Mutations in a nanobody modelled against a DUF6985 domain-containing protein

The target is a DUF6985 domain-containing protein, possibly a single domain of it.

Target sequence: MKKKNSQNTISYVVEDEGIAVDIILPRFGQQPIPVIYLESFEYNKQMKDAIDFITSHQIELYNIINNEMTTYISQVYNQDGNKALSQISLTKIYILLDEKDEYGLMFAWSGDSEHGIGIKMKNMSIVKIGAAEIAFL

Starting nanobody, numbered sequentially like the target: QVQLQESGGGLVQSGGSLRLSCAASRNIISKLTVGWYRQAPGNQRELVASITTLGIIDYVDSVKGRFTISRDIAENTVYLQMNSLNPEDTAVYYCKGMLLRNFNLTIYWGKGTQVTVSS

Predicted starting complex, target first:
């Protein structure tokens, strides 16, 4: 009887960046996404609350983020942003110490593999979009 | 291994100015996103100013218009020019460097420099 530890226990790893928890966000893909509590080395309520928020709102987040990325790519790269979406994958999520309810999403994009795309969120609002480093500032 | 070293702290009167420097031990400043943080006694460390590898700059509201972050790649140094200082700016100031390579983040912290603003 396999029970208890996979449904009700968050498994985490302590890495150099901080605590990392892998989650699956089906709207963003089938691959596990590391959620990193940047420079924190004890799992706590803030990280749990952030993971729960992102997971429960992922449909709305997906729509908001894709609309912003489409606009960003069109304006900054002068490319068809809708076509570019198929080339973009979420690679990491950062939970940040500076402000409650802030988190960053880091995307790899084959259209600019050097810089990627980063989005800073506060709750459901986009704070900033730019290169990947936006996700962890 | 990269080391960051802050300098330029000290005692200054209210209304005065200081320029902090964050020098890297290796020629790497152009590849770092750099943030200045400060921590006053009894408070959490807070971000004050940041500059990305692409030169995008951001400030916390309380220092906007008074502080200026800049980068000199030739000197391998990031600066924080602090003008119109007041006693609430008193803190230890830390330089944080963030290197992103192949979606791996490495973080470097300086040891800090004390800034004390007298009334």
């Amino acid at each position: 009887m396999k029970k208890k530890n996979s449904q009700n226990t968050i498994s985490y790893v302590v890495e150099d960046e901080g605590i990392a928890v892998d989650i699956i966000l089906p709207r963003f893909g089938q691959q596990p996404i590391p959620v990193i509590y940047l420079e924190s080395f004890e799992y706590n309520k803030q990280m749990k609350d952030a993971i729960d928020f992102i997971t429960s709102h992922q449909i709305e987040l997906y729509n908001i983020i894709n609309n912003e990325m489409t606009t960003y790519i069109s304006q900054v790269y002068n490319q068809d942003g809708n076509k570019a979406l198929s080339q973009i994958s979420l690679t990491k999520i950062y939970i940040l110490l500076d402000e409650k309810d802030e988190y960053g999403l880091m995307f790899a994009w084959s259209g600019d593999s050097e810089h990627g795309i980063g989005i800073k969120m506060k709750n459901m609002s986009i704070v900033k979009i730019g290169a990947a480093e936006i996700a962890f500032l | 291994q990269v080391q960051l070293q802050e300098s330029g702290g000290g005692l200054v009167q209210s209304g005065g100015s200081l320029r902090l420097s964050c020098a890297a031990s290796r020629n790497i400043i152009s590849k770092l996103t750099v943030g200045w943080y400060r921590q006053a006694p009894g408070n959490q460390r807070e971000l004050v100013a940041s500059i990305t590898t692409l030169g995008i700059i951001d400030y916390v509201d309380s220092v906007k218009g008074r502080f200026t972050i800049s980068r000199d790649i030739a000197e391998n140094t990031v600066y924080l020019q602090m003008n119109s200082l007041n006693p609430e700016d008193t803190a230890v100031y830390y330089c944080k460097g963030m290197l992103l390579r192949n979606f791996n983040l490495t973080i470097y912290w300086g040891k800090g420099t004390q800034v004390t603003v007298s009334s």

Every structure and binding effect described here is predicted by computation rather than measured.

1. The first trial puts tyrosine in place of Leu54 and tryptophan in place of Asp58 in the nanobody's CDR2, and computed binding falls sharply. In the parent sequence, Leu54 rests against target His115 and Asp58 grazes target Lys128. The larger rings may not fit, but the variant has no reliable pose to test this. The parent sequence stands.

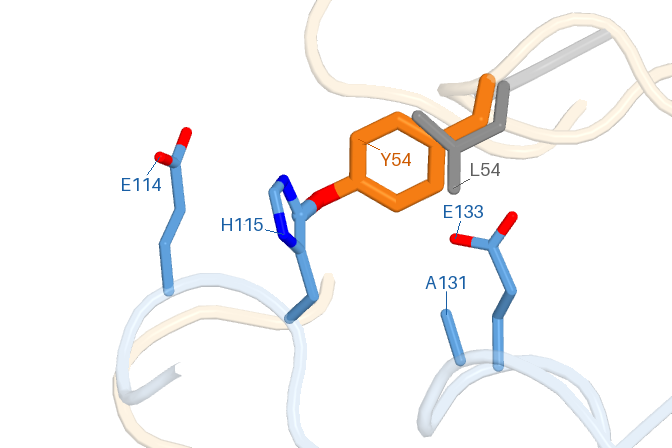
Tyrosine in place of Leu54 near target His115, Ala131 and Glu133, with the old side chain gray, the new one orange and target residues blue. Each close-up shows one of several predicted models, with close polar atoms joined by dashes; the description keeps to bonds found in a majority of the models.

2. Serine in place of Thr53 in CDR2, with aspartate in place of Asn104 and glutamate in place of Ile107 in CDR3, scores far below the parent sequence. Thr53 originally hydrogen-bonds to target Glu133, Asn104 brushes target Glu17 and Lys92, and Ile107 contacts target Leu38 and Glu39. Added negative charge near these glutamates could be repulsive, although no dependable pose emerges.

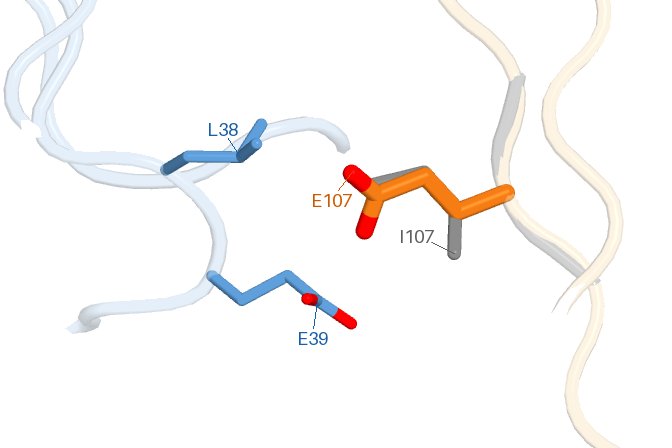
Glutamate in place of Ile107, overlaid on the earlier pose beside target Leu38 and Glu39.

3. Threonine in place of Ile57 in CDR2, with aspartate in place of Asn104, is predicted to impair binding. Asp104 forms a salt bridge with target Lys92, but Thr57 loses isoleucine's faint contact with target Lys128. Nanobody Leu105 also gives up its packing and backbone hydrogen bond with target Glu17. The new charge pair apparently cannot offset these losses.

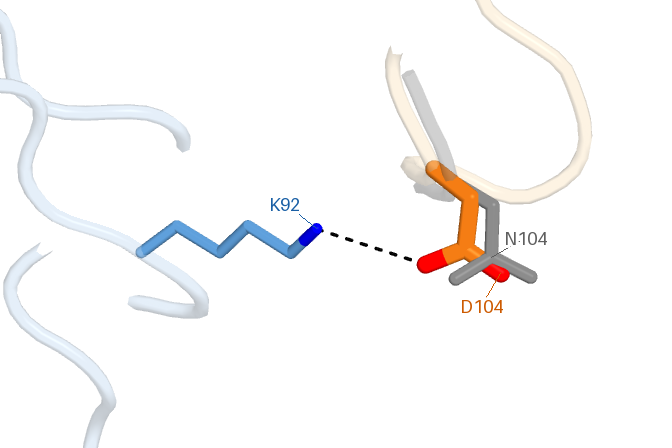
Aspartate in place of Asn104 beside target Lys92.

4. With leucine in place of Thr52, glutamine in place of Ile56 and tyrosine in place of Phe103, computed binding goes up. In CDR2, Leu52 trades a hydrogen bond to target Glu133 for packing that extends to target Leu137, while Gln56 remains marginal. In CDR3, Tyr103 retains the contacts with target Lys92 and Met106, adds target Ala108 and Gly116, and hydrogen-bonds to the backbone of target Ser113. Its hydroxyl plausibly anchors the ring, though no mutation is isolated. This variant becomes the parent sequence.

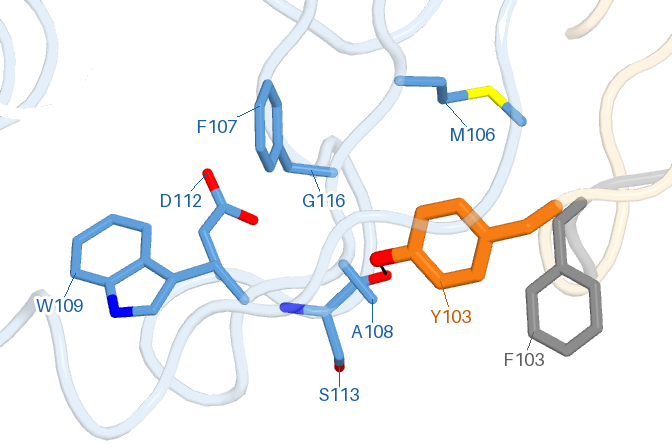
Tyrosine in place of Phe103 among target Met106, Ala108, Ser113 and Gly116.

5. Threonine in place of Leu52, alanine in place of Thr53 and histidine in place of Ile107 are predicted to destabilize the complex severely. Alanine lacks the hydroxyl that Thr53 offers target Glu133, and threonine is shorter than the leucine reaching target Leu137. Ile107 had lain against target Glu17, Leu38 and Glu39. With the pose uncertain, the cause remains open.

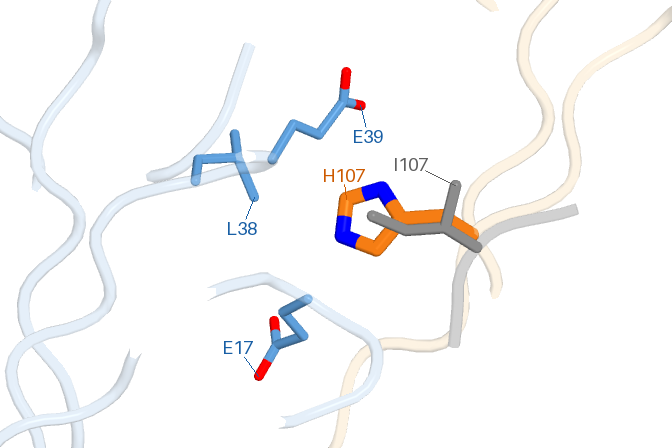
Histidine in place of Ile107 near target Glu17, Leu38 and Glu39.

6. Threonine in place of Leu52 and histidine in place of Ile107, now with Thr53 retained, are far inferior by the score. Again the model finds no trustworthy pose. Losing Thr53 is therefore unnecessary for such a drop, and the parent sequence still comes from trial 4.

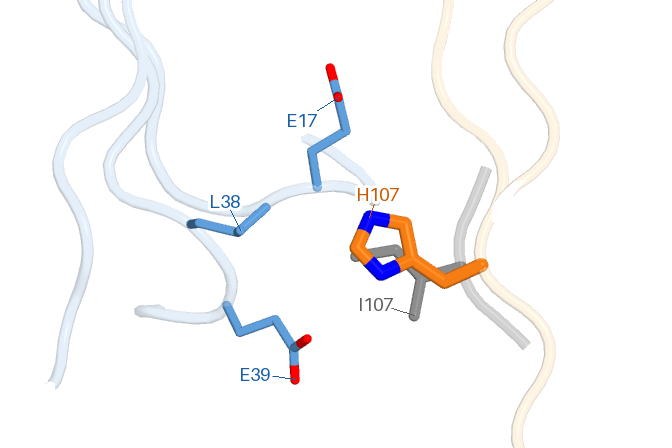
Histidine in place of Ile107, with target Glu17, Leu38 and Glu39.

7. Alanine in place of Leu105 in CDR3, together with histidine in place of Ile107, is predicted to improve binding. Ala105 keeps contact with target Phe136 but leaves target Tyr94. His107 moves off target Leu38 and Glu39, hydrogen-bonds to target Glu17 and lies against target Phe136. The smaller neighbour may make room for histidine, whose polar ring suits a site both acidic and aromatic. Both mutations are carried forward.

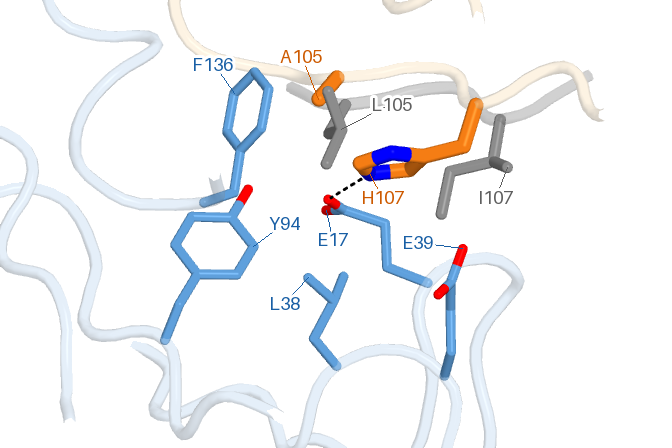
Alanine in place of Leu105 and histidine in place of Ile107 near target Glu17, Tyr94 and Phe136.

8. Isoleucine in place of Leu54 and leucine in place of Tyr103 leave computed binding essentially unchanged. Ile54 preserves the contact with target His115. Leu103 keeps target Ala108 and the backbone bond to target Lys92, but loses target Met106, Ser113, Gly116 and Ala132. The contacts do not explain why this costs so little. The parent sequence is retained.

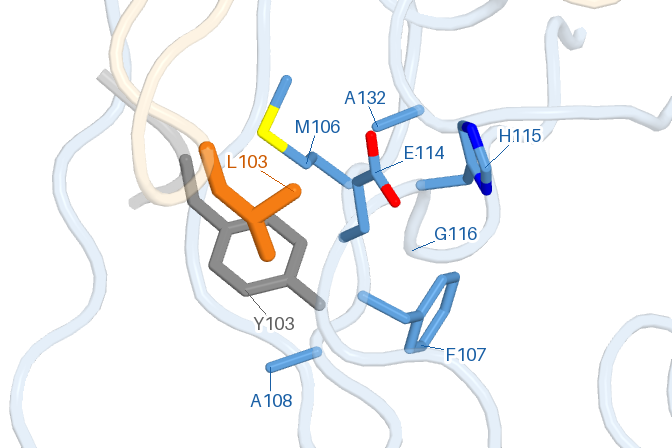
Leucine in place of Tyr103 near target Met106, Ala108, Gly116 and Ala132.

9. Alanine in place of Thr33 in CDR1, with threonine in place of Leu52, is predicted to stabilize the complex greatly. Ala33 still touches target Glu133 but gives up a hydrogen bond to it and contact with target Leu137. Thr52 keeps only target Ile134 among leucine's partners. Elsewhere in CDR2, Thr53 gains packing against target Glu133, Leu54 reaches target Ala131, and Gln56 hydrogen-bonds to target Tyr72. Smaller side chains may let this loop settle more snugly. Given trial 6, the effect of Thr52 seems to depend on its surroundings. The pair enters the parent sequence.

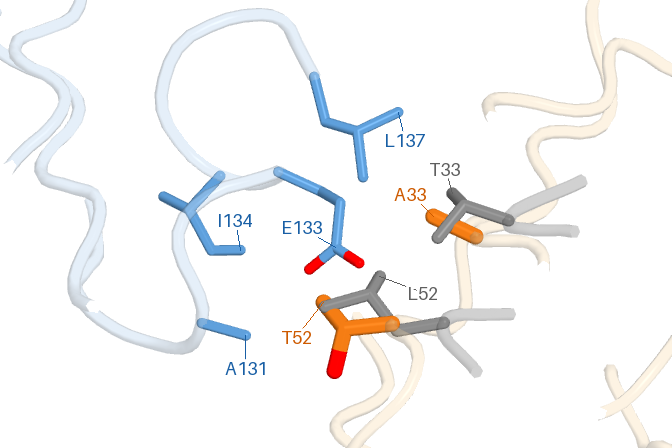
Alanine in place of Thr33 and threonine in place of Leu52 near target Glu133, Ile134 and Leu137.

10. Computed binding goes down steeply with histidine in place of Ala33 and valine in place of Ser50 in CDR2. The original small residues sit against target Glu133 and Leu137, respectively. Crowding is a reasonable inference, but the variant cannot be placed with confidence.

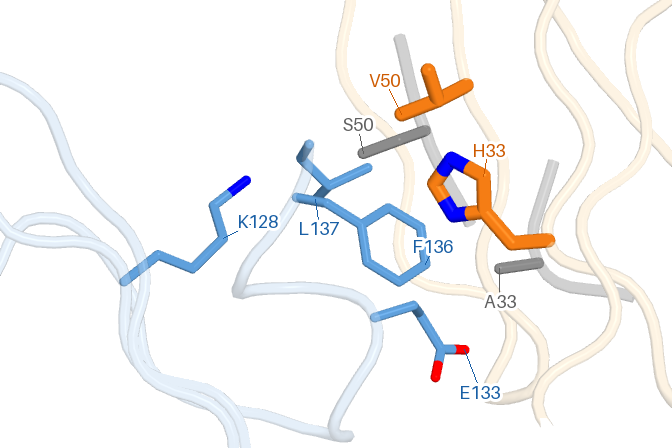
Histidine in place of Ala33 and valine in place of Ser50 near target Glu133 and Leu137.

11. A variant with aspartate in place of Leu54 and asparagine in place of Asp58 scores far below the parent sequence. Asp54 stays against target His115 but loses target Ala131, and Asn58 reduces a salt bridge with target Lys128 to simple contact. Charge is thus added where a hydrophobic residue packed and removed where it had a partner, and either could be costly.

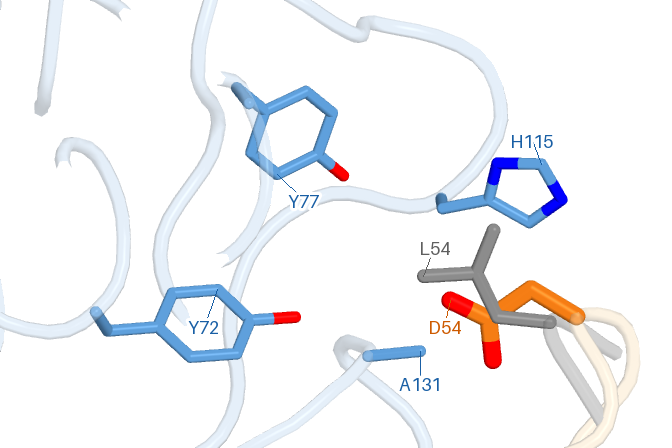
Aspartate in place of Leu54 near target Tyr77, His115 and Ala131.

12. Restoring threonine in place of Ala33 and isoleucine in place of His107 is predicted to destabilize the complex. Thr33 regains its hydrogen bond to target Glu133, while nanobody Thr53 loses its bond and packing there, suggesting competition in this variant. Ile107 retains target Leu38 and Phe136 but loses target Glu17, to which its side chain cannot hydrogen-bond. The parent sequence remains that of trial 9.

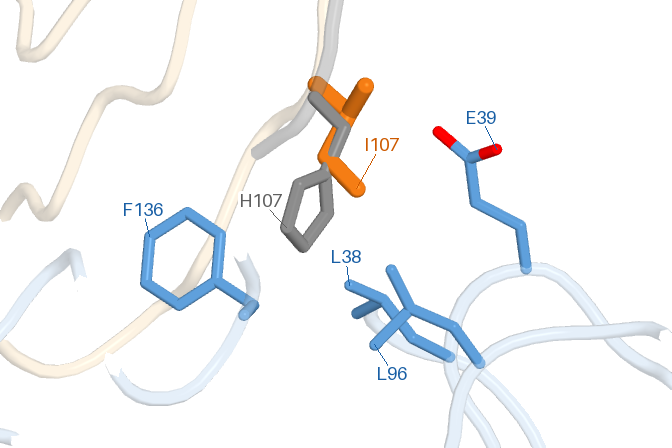
Isoleucine in place of His107 near target Leu38, Glu39 and Phe136, with the old binder overlaid on the new pose.

13. Lysine in place of Ser50 and arginine in place of Tyr103 are predicted to impair binding substantially. Lys50 hydrogen-bonds to the backbone of target Leu137 but approaches target Lys120, a likely repulsion. Arg103 picks up target Thr91 while losing most of tyrosine's packing and its bond to target Ser113. Nanobody framework residues Leu47 and Trp109 also lose target Leu137 and Glu39, respectively.

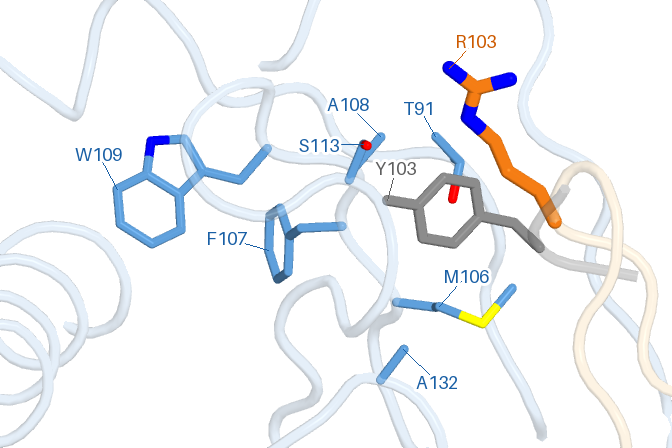
Arginine in place of Tyr103 near target Thr91, Met106, Ala108 and Ser113.

14. Aspartate in place of Leu54, arginine in place of Leu100 in CDR3 and leucine in place of Tyr103 prove far inferior by the score. Arg100 hydrogen-bonds to the backbone of target Glu114 and His115, but neither it nor Leu103 covers target Met106. Asp54 again loses target Ala131. Since Leu103 was tolerated in trial 8, the new charges are the likelier liabilities.

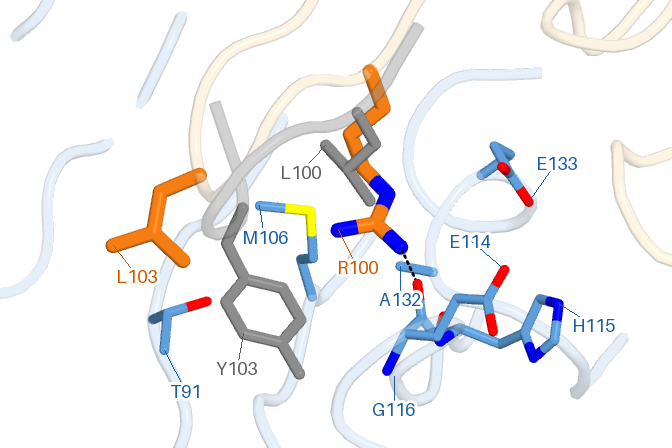
Arginine in place of Leu100 and leucine in place of Tyr103 near target Met106, Glu114 and His115.

15. With arginine in place of Leu54 and phenylalanine in place of Tyr103, computed binding drops markedly. Arg54 gains a salt bridge to target Asp112 and a hydrogen bond to target Tyr77, yet nanobody Gln56 loses target Tyr72, Gly130 and Ala131. Phe103 keeps most ring contacts but lacks the hydroxyl for target Ser113. A disturbed CDR2 may outweigh the new polar bonds.

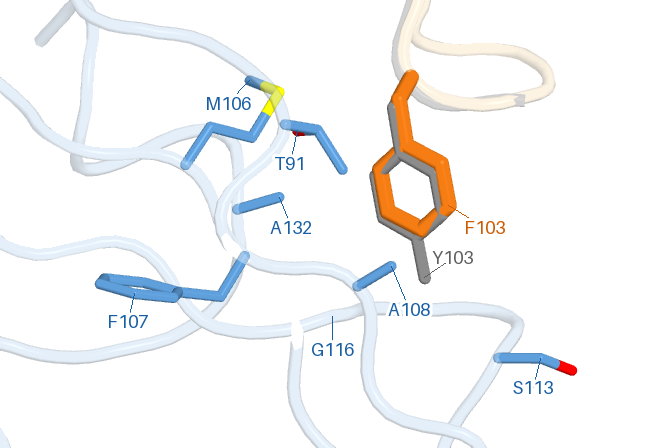
Phenylalanine in place of Tyr103 among target Met106, Ala108, Ser113 and Gly116.

The best design overall comes from trial 9. It has a confidently modelled interface, scores far above the start, and differs from it by Ala33, Gln56, Tyr103, Ala105 and His107.

Final sequence: QVQLQESGGGLVQSGGSLRLSCAASRNIISKLAVGWYRQAPGNQRELVASITTLGQIDYVDSVKGRFTISRDIAENTVYLQMNSLNPEDTAVYYCKGMLLRNYNATHYWGKGTQVTVSS

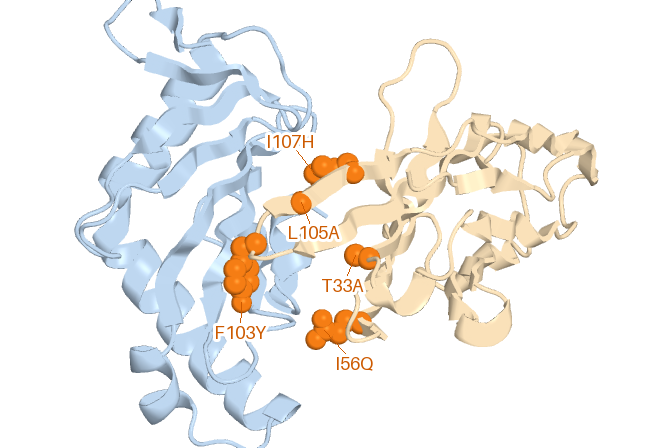
The final complex, with the target pale blue, the nanobody pale orange and side chains differing from the start as orange spheres.

Against this target, the predictions favor small nanobody residues at 33, 50 and 52 around target Glu133, Ile134 and Leu137, with Thr53 hydrogen-bonding to that glutamate. CDR2 also suits a branched hydrophobic residue at 54 against target His115, Gln56 beside target Tyr72, and Asp58 opposite target Lys128. In CDR3, Met98 covers target Phe136 and Leu137, while Leu100 and Tyr103 cover target Met106, although leucine at 103 is tolerated in one combination. Ala105 accompanies a polar ring at 107 facing target Glu17, and the unaltered nanobody Lys96 and Trp109 hold target Glu39.

Because every trial combines mutations, these preferences are inferences. The predictions argue against added bulk at 33 or 50, charge at 54, 100 or 103, acidic residues at 104 or 107, and new salt bridges gained at the expense of existing packing.